Biochemist: An isoleucine on a strand of CheW, a chemotaxis protein from Oscillatoriales, lies against the third helix of our 63-residue minibinder.

The target is: MNSPKYSRRFRTRHDERSRIAVQKLVTFQLGSEYYAIPIERVQRVLKEFTAHGTLQTGCRLVRDHDETITIIDLSTLFISSHDERERHYLIVCTVYQGERLGIPIPEMPAILEVPKDQFSEIPELYRQGNLAPAIQNLINTPEGKVFFYINLDLLIQEVLPNLHNEREKLNL

The starting binder is: GVSLEEVLEFLDKYKDEYPEEVEEYRELLEEIIKNGNNEYDDSYLMELILNKVKEDLKELENQ

Folding the sequences together gives this model.
Amino acid sequence: MNSPKYSRRFRTRHDERSRIAVQKLVTFQLGSEYYAIPIERVQRVLKEFTAHGTLQTGCRLVRDHDETITIIDLSTLFISSHDERERHYLIVCTVYQGERLGIPIPEMPAILEVPKDQFSEIPELYRQGNLAPAIQNLINTPEGKVFFYINLDLLIQEVLPNLHNEREKLNL
Amino acid sequence: GVSLEEVLEFLDKYKDEYPEEVEEYRELLEEIIKNGNNEYDDSYLMELILNKVKEDLKELENQ
């Protein structure tokens, strides 16, 4: 008797689920909140890193291989993400124009796959508080967890507008 | 750390039993490779992926 390897026309677990686009995410916790970023924006995950220098905005820089990585610790931007744990890992992400953004986190991140219908808009109350505009969506899983989905390009624009201004890069 | 080849070898063990799930992970790996992730020996990204693969396949076996 053959195993139940069903027809090759089924590329996912079931036909119904394949009609909903699935997002692949890297997730992590800071404080009591969970965050998610798209995995295609993650270049690498480092353990142990040493700051190399500091920008005028106070953001630290890390040099790794032949790249300079700008560090943005989300716990300094989001009050609800205050977290005193030592940052053992760095998620190195690509942002627009090929720049590197590093998000320091205390524990190894995880991978989550969610259908797009689990994404919802940020409630109006959250937008009026201290929630950074770079939180683009909420993700509500069937298990009841809530993740803040981050737009990395908007995040770096909010924290480091000089990096996005061509004046500084072009010496204007 | 975990190499891309180690993840692929693990997936190959299950390709006959769980062909759809293995294909999904292979597509994920192809997307990640576009970012050059496999060029860094000190990266933990492949370890994250392998851990997720093991978790998902173990859950399928328990069904």

Structural biologist: That is CheW Ile111. All structures and binding changes here are computed, with no measurement to confirm them. Each mutant carries swaps in the binder and is compared with the reference, the best design so far.

Biochemist: Take p.Glu47Asp with p.Leu48Ile, in helix 3. Glu47 has no steady contact; Leu48 rests on CheW Met108, Pro109 and Ile111. A colleague expects weaker binding. Do you?

Structural biologist: No, predicted binding is stronger, so this becomes the reference. Asp47 meets CheW Met108, and Ile48 keeps leucine's partners. Its branched shape may suit that nonpolar patch, but neither swap can be credited alone.

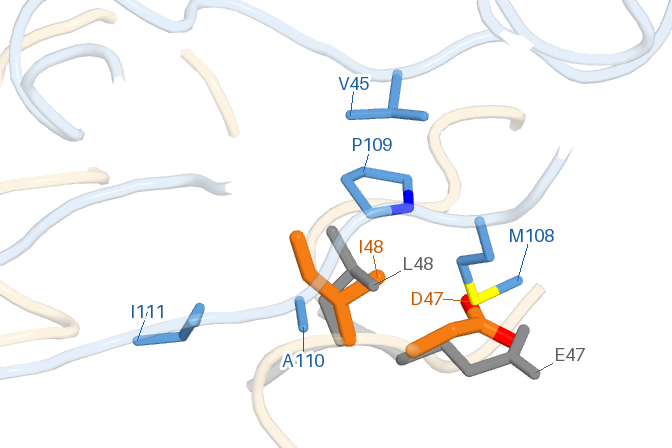
Swaps p.Leu48Ile and p.Glu47Asp by CheW Met108, Pro109 and Ile111, with old side chains gray, new ones orange and target residues blue. Throughout, dashed lines are the polar contacts of just the one model drawn; the text counts only contacts that most of the models share.

Biochemist: Assume p.Asn37Gly, in a loop where Asn37 hydrogen-bonds to the backbone of CheW Gln43. Does binding drop?

Structural biologist: It is predicted to stay level. The binder shifts and glycine only grazes that glutamine, so the bond seems dispensable.

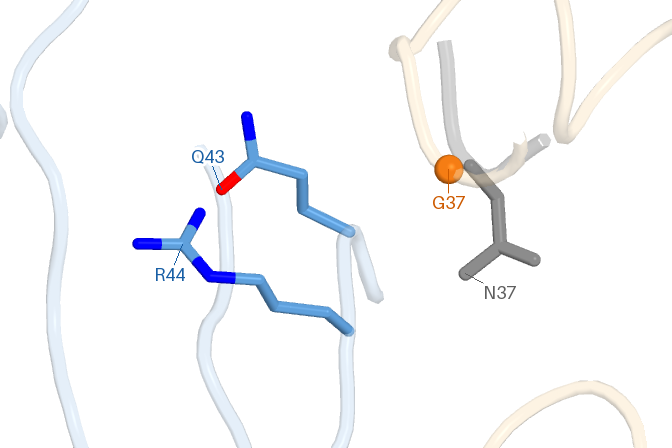
Swap p.Asn37Gly near CheW Gln43 and Arg44.

Biochemist: Leu8, in helix 1, has no steady target contact. Is p.Leu8Glu better, worse or tied?

Structural biologist: A predicted tie. Glutamate also stays clear of CheW, probably explaining the indifference.

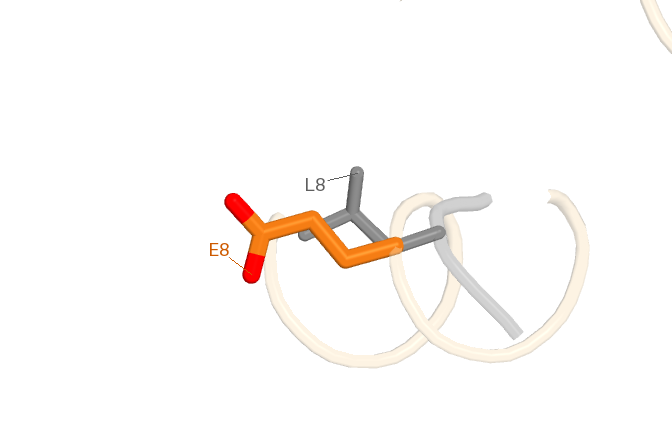
Swap p.Leu8Glu, with no target residue close enough to draw.

Biochemist: Glu20, in helix 2, brushes CheW Arg8. How does p.Glu20Gln rank?

Structural biologist: Level with the reference, by prediction. Gln20 has no steady partner. The pose shifts, and gains such as a salt bridge from binder Glu31 to CheW Lys24 may offset losing the bond from binder Asn37.

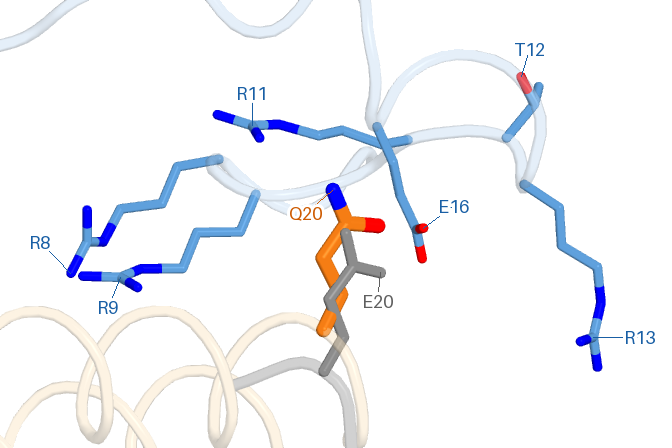
Swap p.Glu20Gln near CheW Arg8, Arg9 and Arg11.

Biochemist: Suppose p.Glu20Gln comes with p.Tyr40Phe. That loop tyrosine hydrogen-bonds to CheW Gln43 and Glu67 and lies against Gln43, Arg44 and His65. A poorer binder?

Structural biologist: About as good, in the model. The pose moves, Gln20 grazes CheW His14, and Phe40 keeps the packing without the hydrogen bonds. The ring may matter more than its hydroxyl.

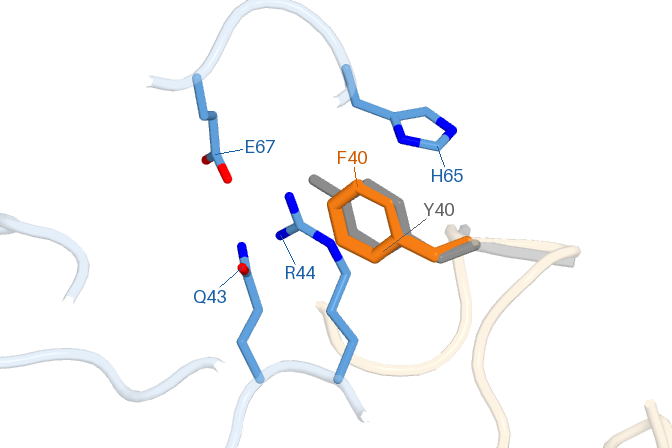
Swap p.Tyr40Phe among CheW Gln43, Arg44, His65 and Glu67.

Biochemist: Glu31, in helix 2, sits near the like charge of CheW Glu40. Is my colleague right that p.Glu31Gln weakens binding?

Structural biologist: No, computed binding is comparable. Gln31 lightly touches CheW Lys24, Ile39 and Glu40. Neutralizing it may give up attraction to the lysine along with the repulsion.

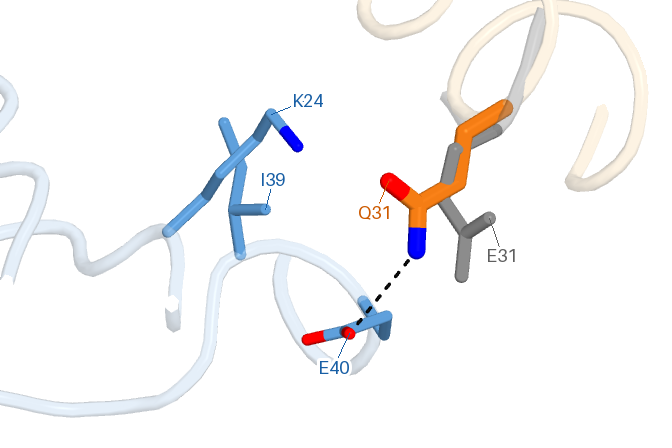
Swap p.Glu31Gln beside CheW Lys24, Ile39 and Glu40.

Biochemist: Assume p.Glu21Val, p.Leu45Lys and p.Ile48Lys. Glu21 has no steady partner, Leu45 rests on CheW Val42 and Val45, and Ile48 covers the Met108 patch. Does binding fall?

Structural biologist: Yes, it is predicted to fall sharply, and no reliable pose emerges. Burying lysines against nonpolar groups is probably costly, though the three swaps cannot be separated.

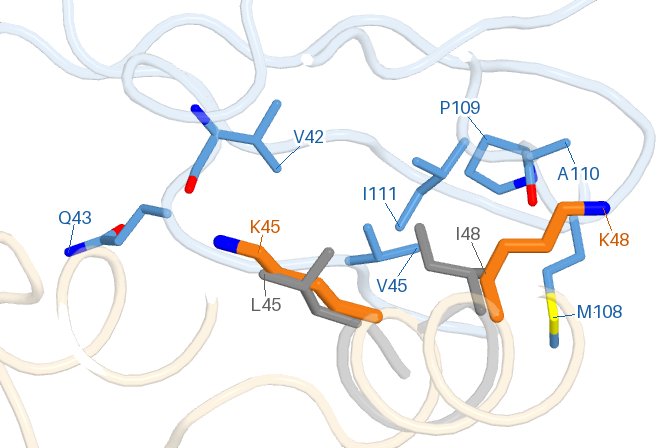
Swaps p.Ile48Lys and p.Leu45Lys, laid onto the earlier pose near CheW Val42, Val45, Met108 and Ile111.

Biochemist: And p.Ile48Asp alone, on that same patch: better, worse or tied?

Structural biologist: Far worse, by prediction, with no trustworthy placement. This isolates position 48: a short, charged side chain likely sheds water with nothing to compensate.

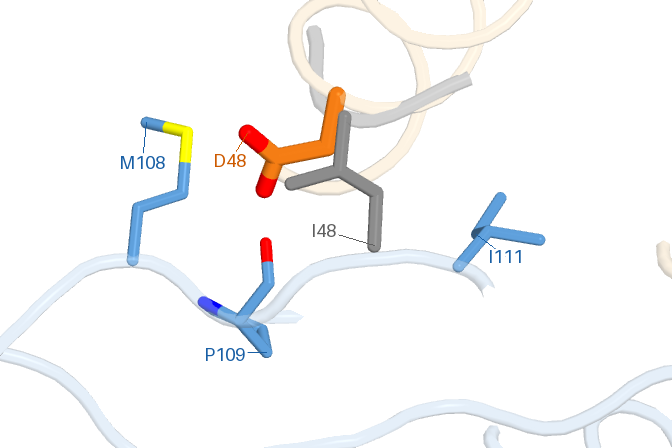
Swap p.Ile48Asp, laid onto the earlier pose by CheW Met108, Pro109 and Ile111.

Biochemist: Ile49, in helix 3, leans on CheW Ile111. Which binds more strongly, p.Ile49Phe or the reference?

Structural biologist: The mutant is predicted stronger and becomes the reference. Phe49 keeps the same partner. The binder resettles, its Asn35 bonding to the backbone of CheW Ile39 and Val42 while its Leu28 leaves Ile39. The gain may come from that reseating as much as from the ring.

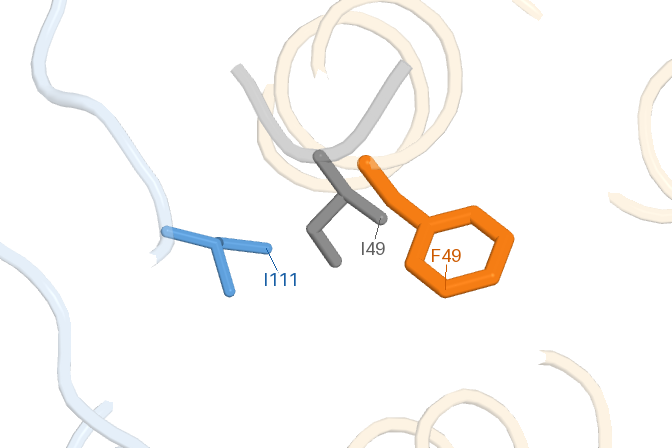
Swap p.Ile49Phe against CheW Ile111.

Biochemist: Suppose p.Glu27Leu, p.Leu45Lys and p.Glu59Ser. Glu27 forms a salt bridge with CheW Arg11, Leu45 now skims CheW Val42, Gln43 and Val45, and Glu59 has no steady contact. Poorer?

Structural biologist: Much poorer, the model says, and the pose is uncertain. Both mutants with Lys45 fare badly, which casts suspicion on it, but the lost salt bridge could contribute.

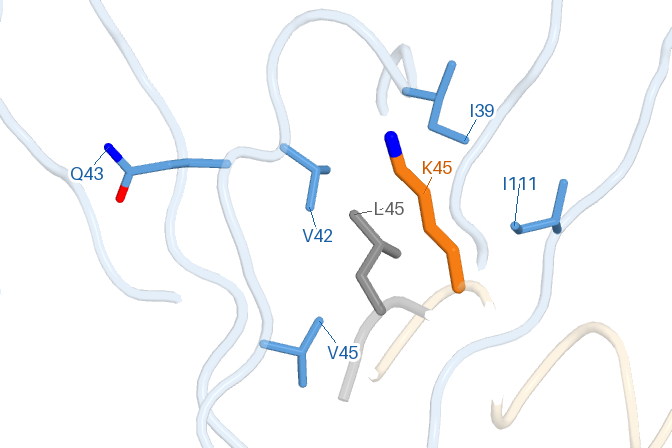
Swap p.Leu45Lys near CheW Ile39, Val42 and Val45.

Biochemist: Loop residue Asp42 touches CheW His65, near the like charge of CheW Asp64. My colleague expects p.Asp42Lys to bind less well. Agreed?

Structural biologist: Yes, predicted binding is weaker. The binder shifts, and Lys42 only brushes CheW Val45 and Leu46, without pairing with Asp64. Binder Asn35 and Asp41 lose hydrogen bonds. Nearby CheW Arg44 may make a positive charge unwelcome.

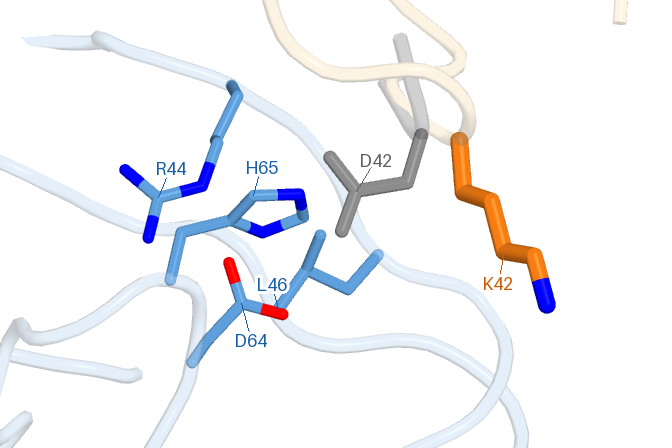
Swap p.Asp42Lys near CheW Arg44, Leu46, Asp64 and His65.

Biochemist: Assume p.Asn37Glu, p.Tyr40Phe and p.Asp42Glu. Asn37 now grazes CheW Gln43 and Arg44; Tyr40 and Asp42 have the contacts already described. Does binding drop?

Structural biologist: A steep drop is predicted, with no dependable pose. Phe40 is tolerated in an earlier background, so I suspect the glutamates, near an acidic stretch of CheW, or the combination.

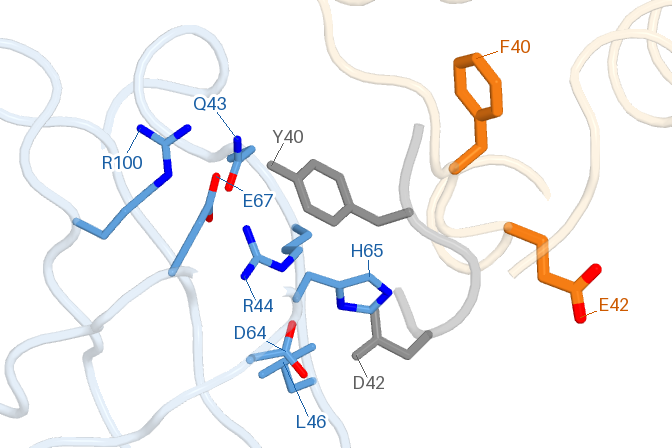
Swaps p.Tyr40Phe and p.Asp42Glu, laid onto the earlier pose near CheW Arg44, Asp64, His65 and Glu67.

Biochemist: Now p.Glu24Leu, p.Asp42Asn and p.Asp47Glu. Glu24 forms a salt bridge with CheW Arg11, Asp42 sits by CheW Asp64 and His65, and Asp47 currently lacks a steady partner. Better, worse or tied?

Structural biologist: Better, by prediction, and all three enter the reference. In a shifted pose, Leu24 grazes CheW Arg19, Asn42 grazes CheW Gln43 and Arg44, and the restored Glu47 meets CheW Met108. Relieving repulsion at 42 may help, but no swap is isolated. The same Asn35 and Asp41 bonds vanish as with Lys42, so their loss alone seems not to explain that mutant.

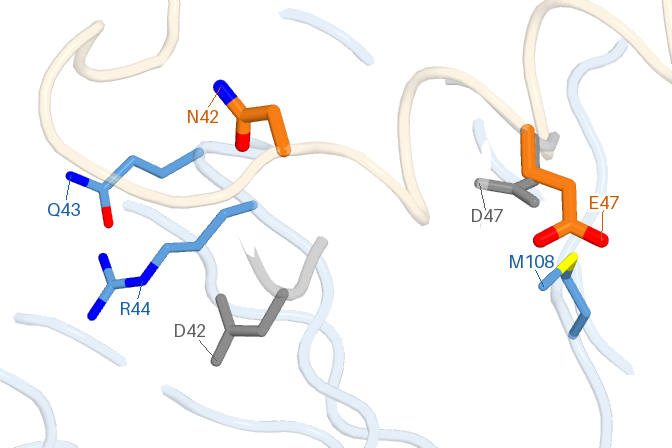
Swaps p.Asp42Asn and p.Asp47Glu by CheW Gln43, Arg44 and Met108, with the old binder laid onto the new pose.

Biochemist: Phe49 still rests on CheW Ile111. How does p.Phe49Leu rank?

Structural biologist: They look equivalent in the prediction, so Phe49 stays. Leucine keeps the contact as the pose adjusts, suggesting that aromaticity is unnecessary here.

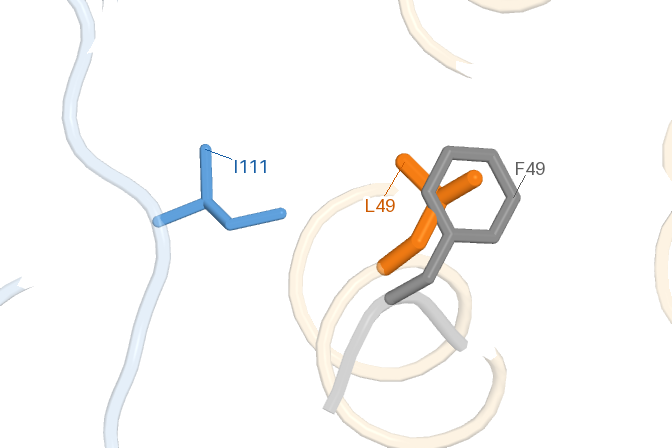
Swap p.Phe49Leu against CheW Ile111.

Biochemist: Suppose p.Glu20Ile, where Glu20 now has no steady target contact. A poorer binder?

Structural biologist: Yes, far poorer by prediction, with no convincing pose. The contacts don't explain it. Since glutamine is tolerated earlier, this position may prefer a polar or more helix-friendly residue.

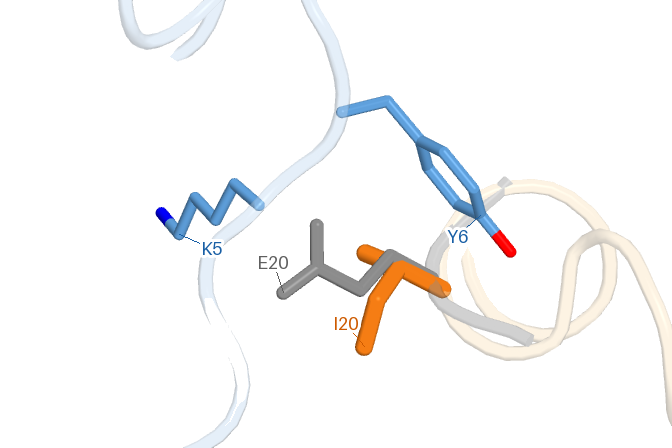
Swap p.Glu20Ile, laid onto the earlier pose near CheW Lys5 and Tyr6.

Biochemist: Val7, in helix 1, also lacks steady contact. Would p.Val7Phe weaken binding, as my colleague thinks?

Structural biologist: Yes, greatly, in the model. Phe7 stays clear of CheW, yet the pose shifts: binder Ile48 leaves CheW Val45, and binder Lys52 leaves CheW Glu113. Perhaps the bulky ring disturbs the binder's own helix packing.

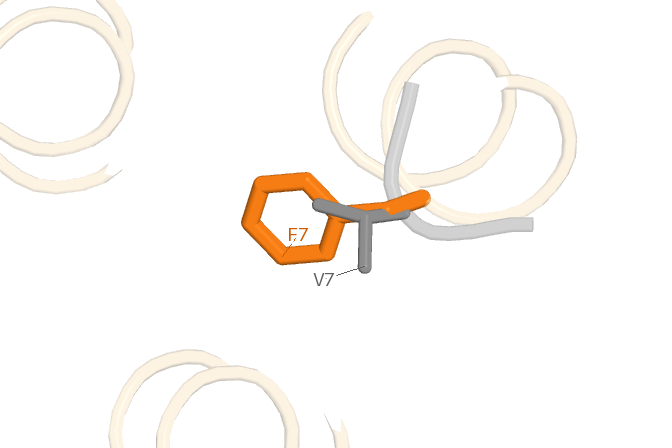
Swap p.Val7Phe, with no target residue close enough to draw.

Biochemist: Which design comes out best?

Structural biologist: The one with p.Glu24Leu, p.Asp42Asn, p.Leu48Ile and p.Ile49Phe. Its modelled interface is confident, and it is predicted to bind far better than the start.

Its sequence is: GVSLEEVLEFLDKYKDEYPEEVELYRELLEEIIKNGNNEYDNSYLMEIFLNKVKEDLKELENQ

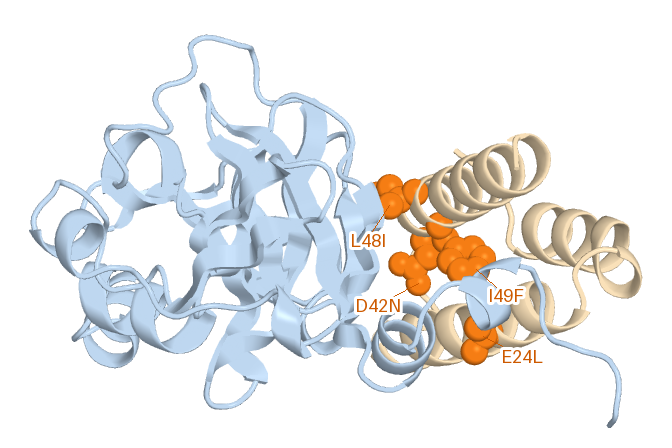
The final complex, with CheW pale blue, the binder pale orange and side chains that differ from the start as orange spheres.

Biochemist: So what does CheW want from a binder?

Structural biologist: The predictions favor a nonpolar face on helix 3: isoleucine at 48 over CheW Met108 through Ile111, phenylalanine or leucine at 49 against Ile111, and probably leucine at 45 against CheW Val42. In the loop, they favor an aromatic ring at 40 by CheW Arg44 and His65, and perhaps a neutral residue at 42. Binder Tyr44, Ile32, Asn35 and Lys52 also line the interface, though no swap probes them. The predictions argue against charge at 48, lysine at 42 and probably 45, and the added loop glutamates. They also disfavor phenylalanine at 7 and isoleucine at 20, although neither position has a steady hold on the target.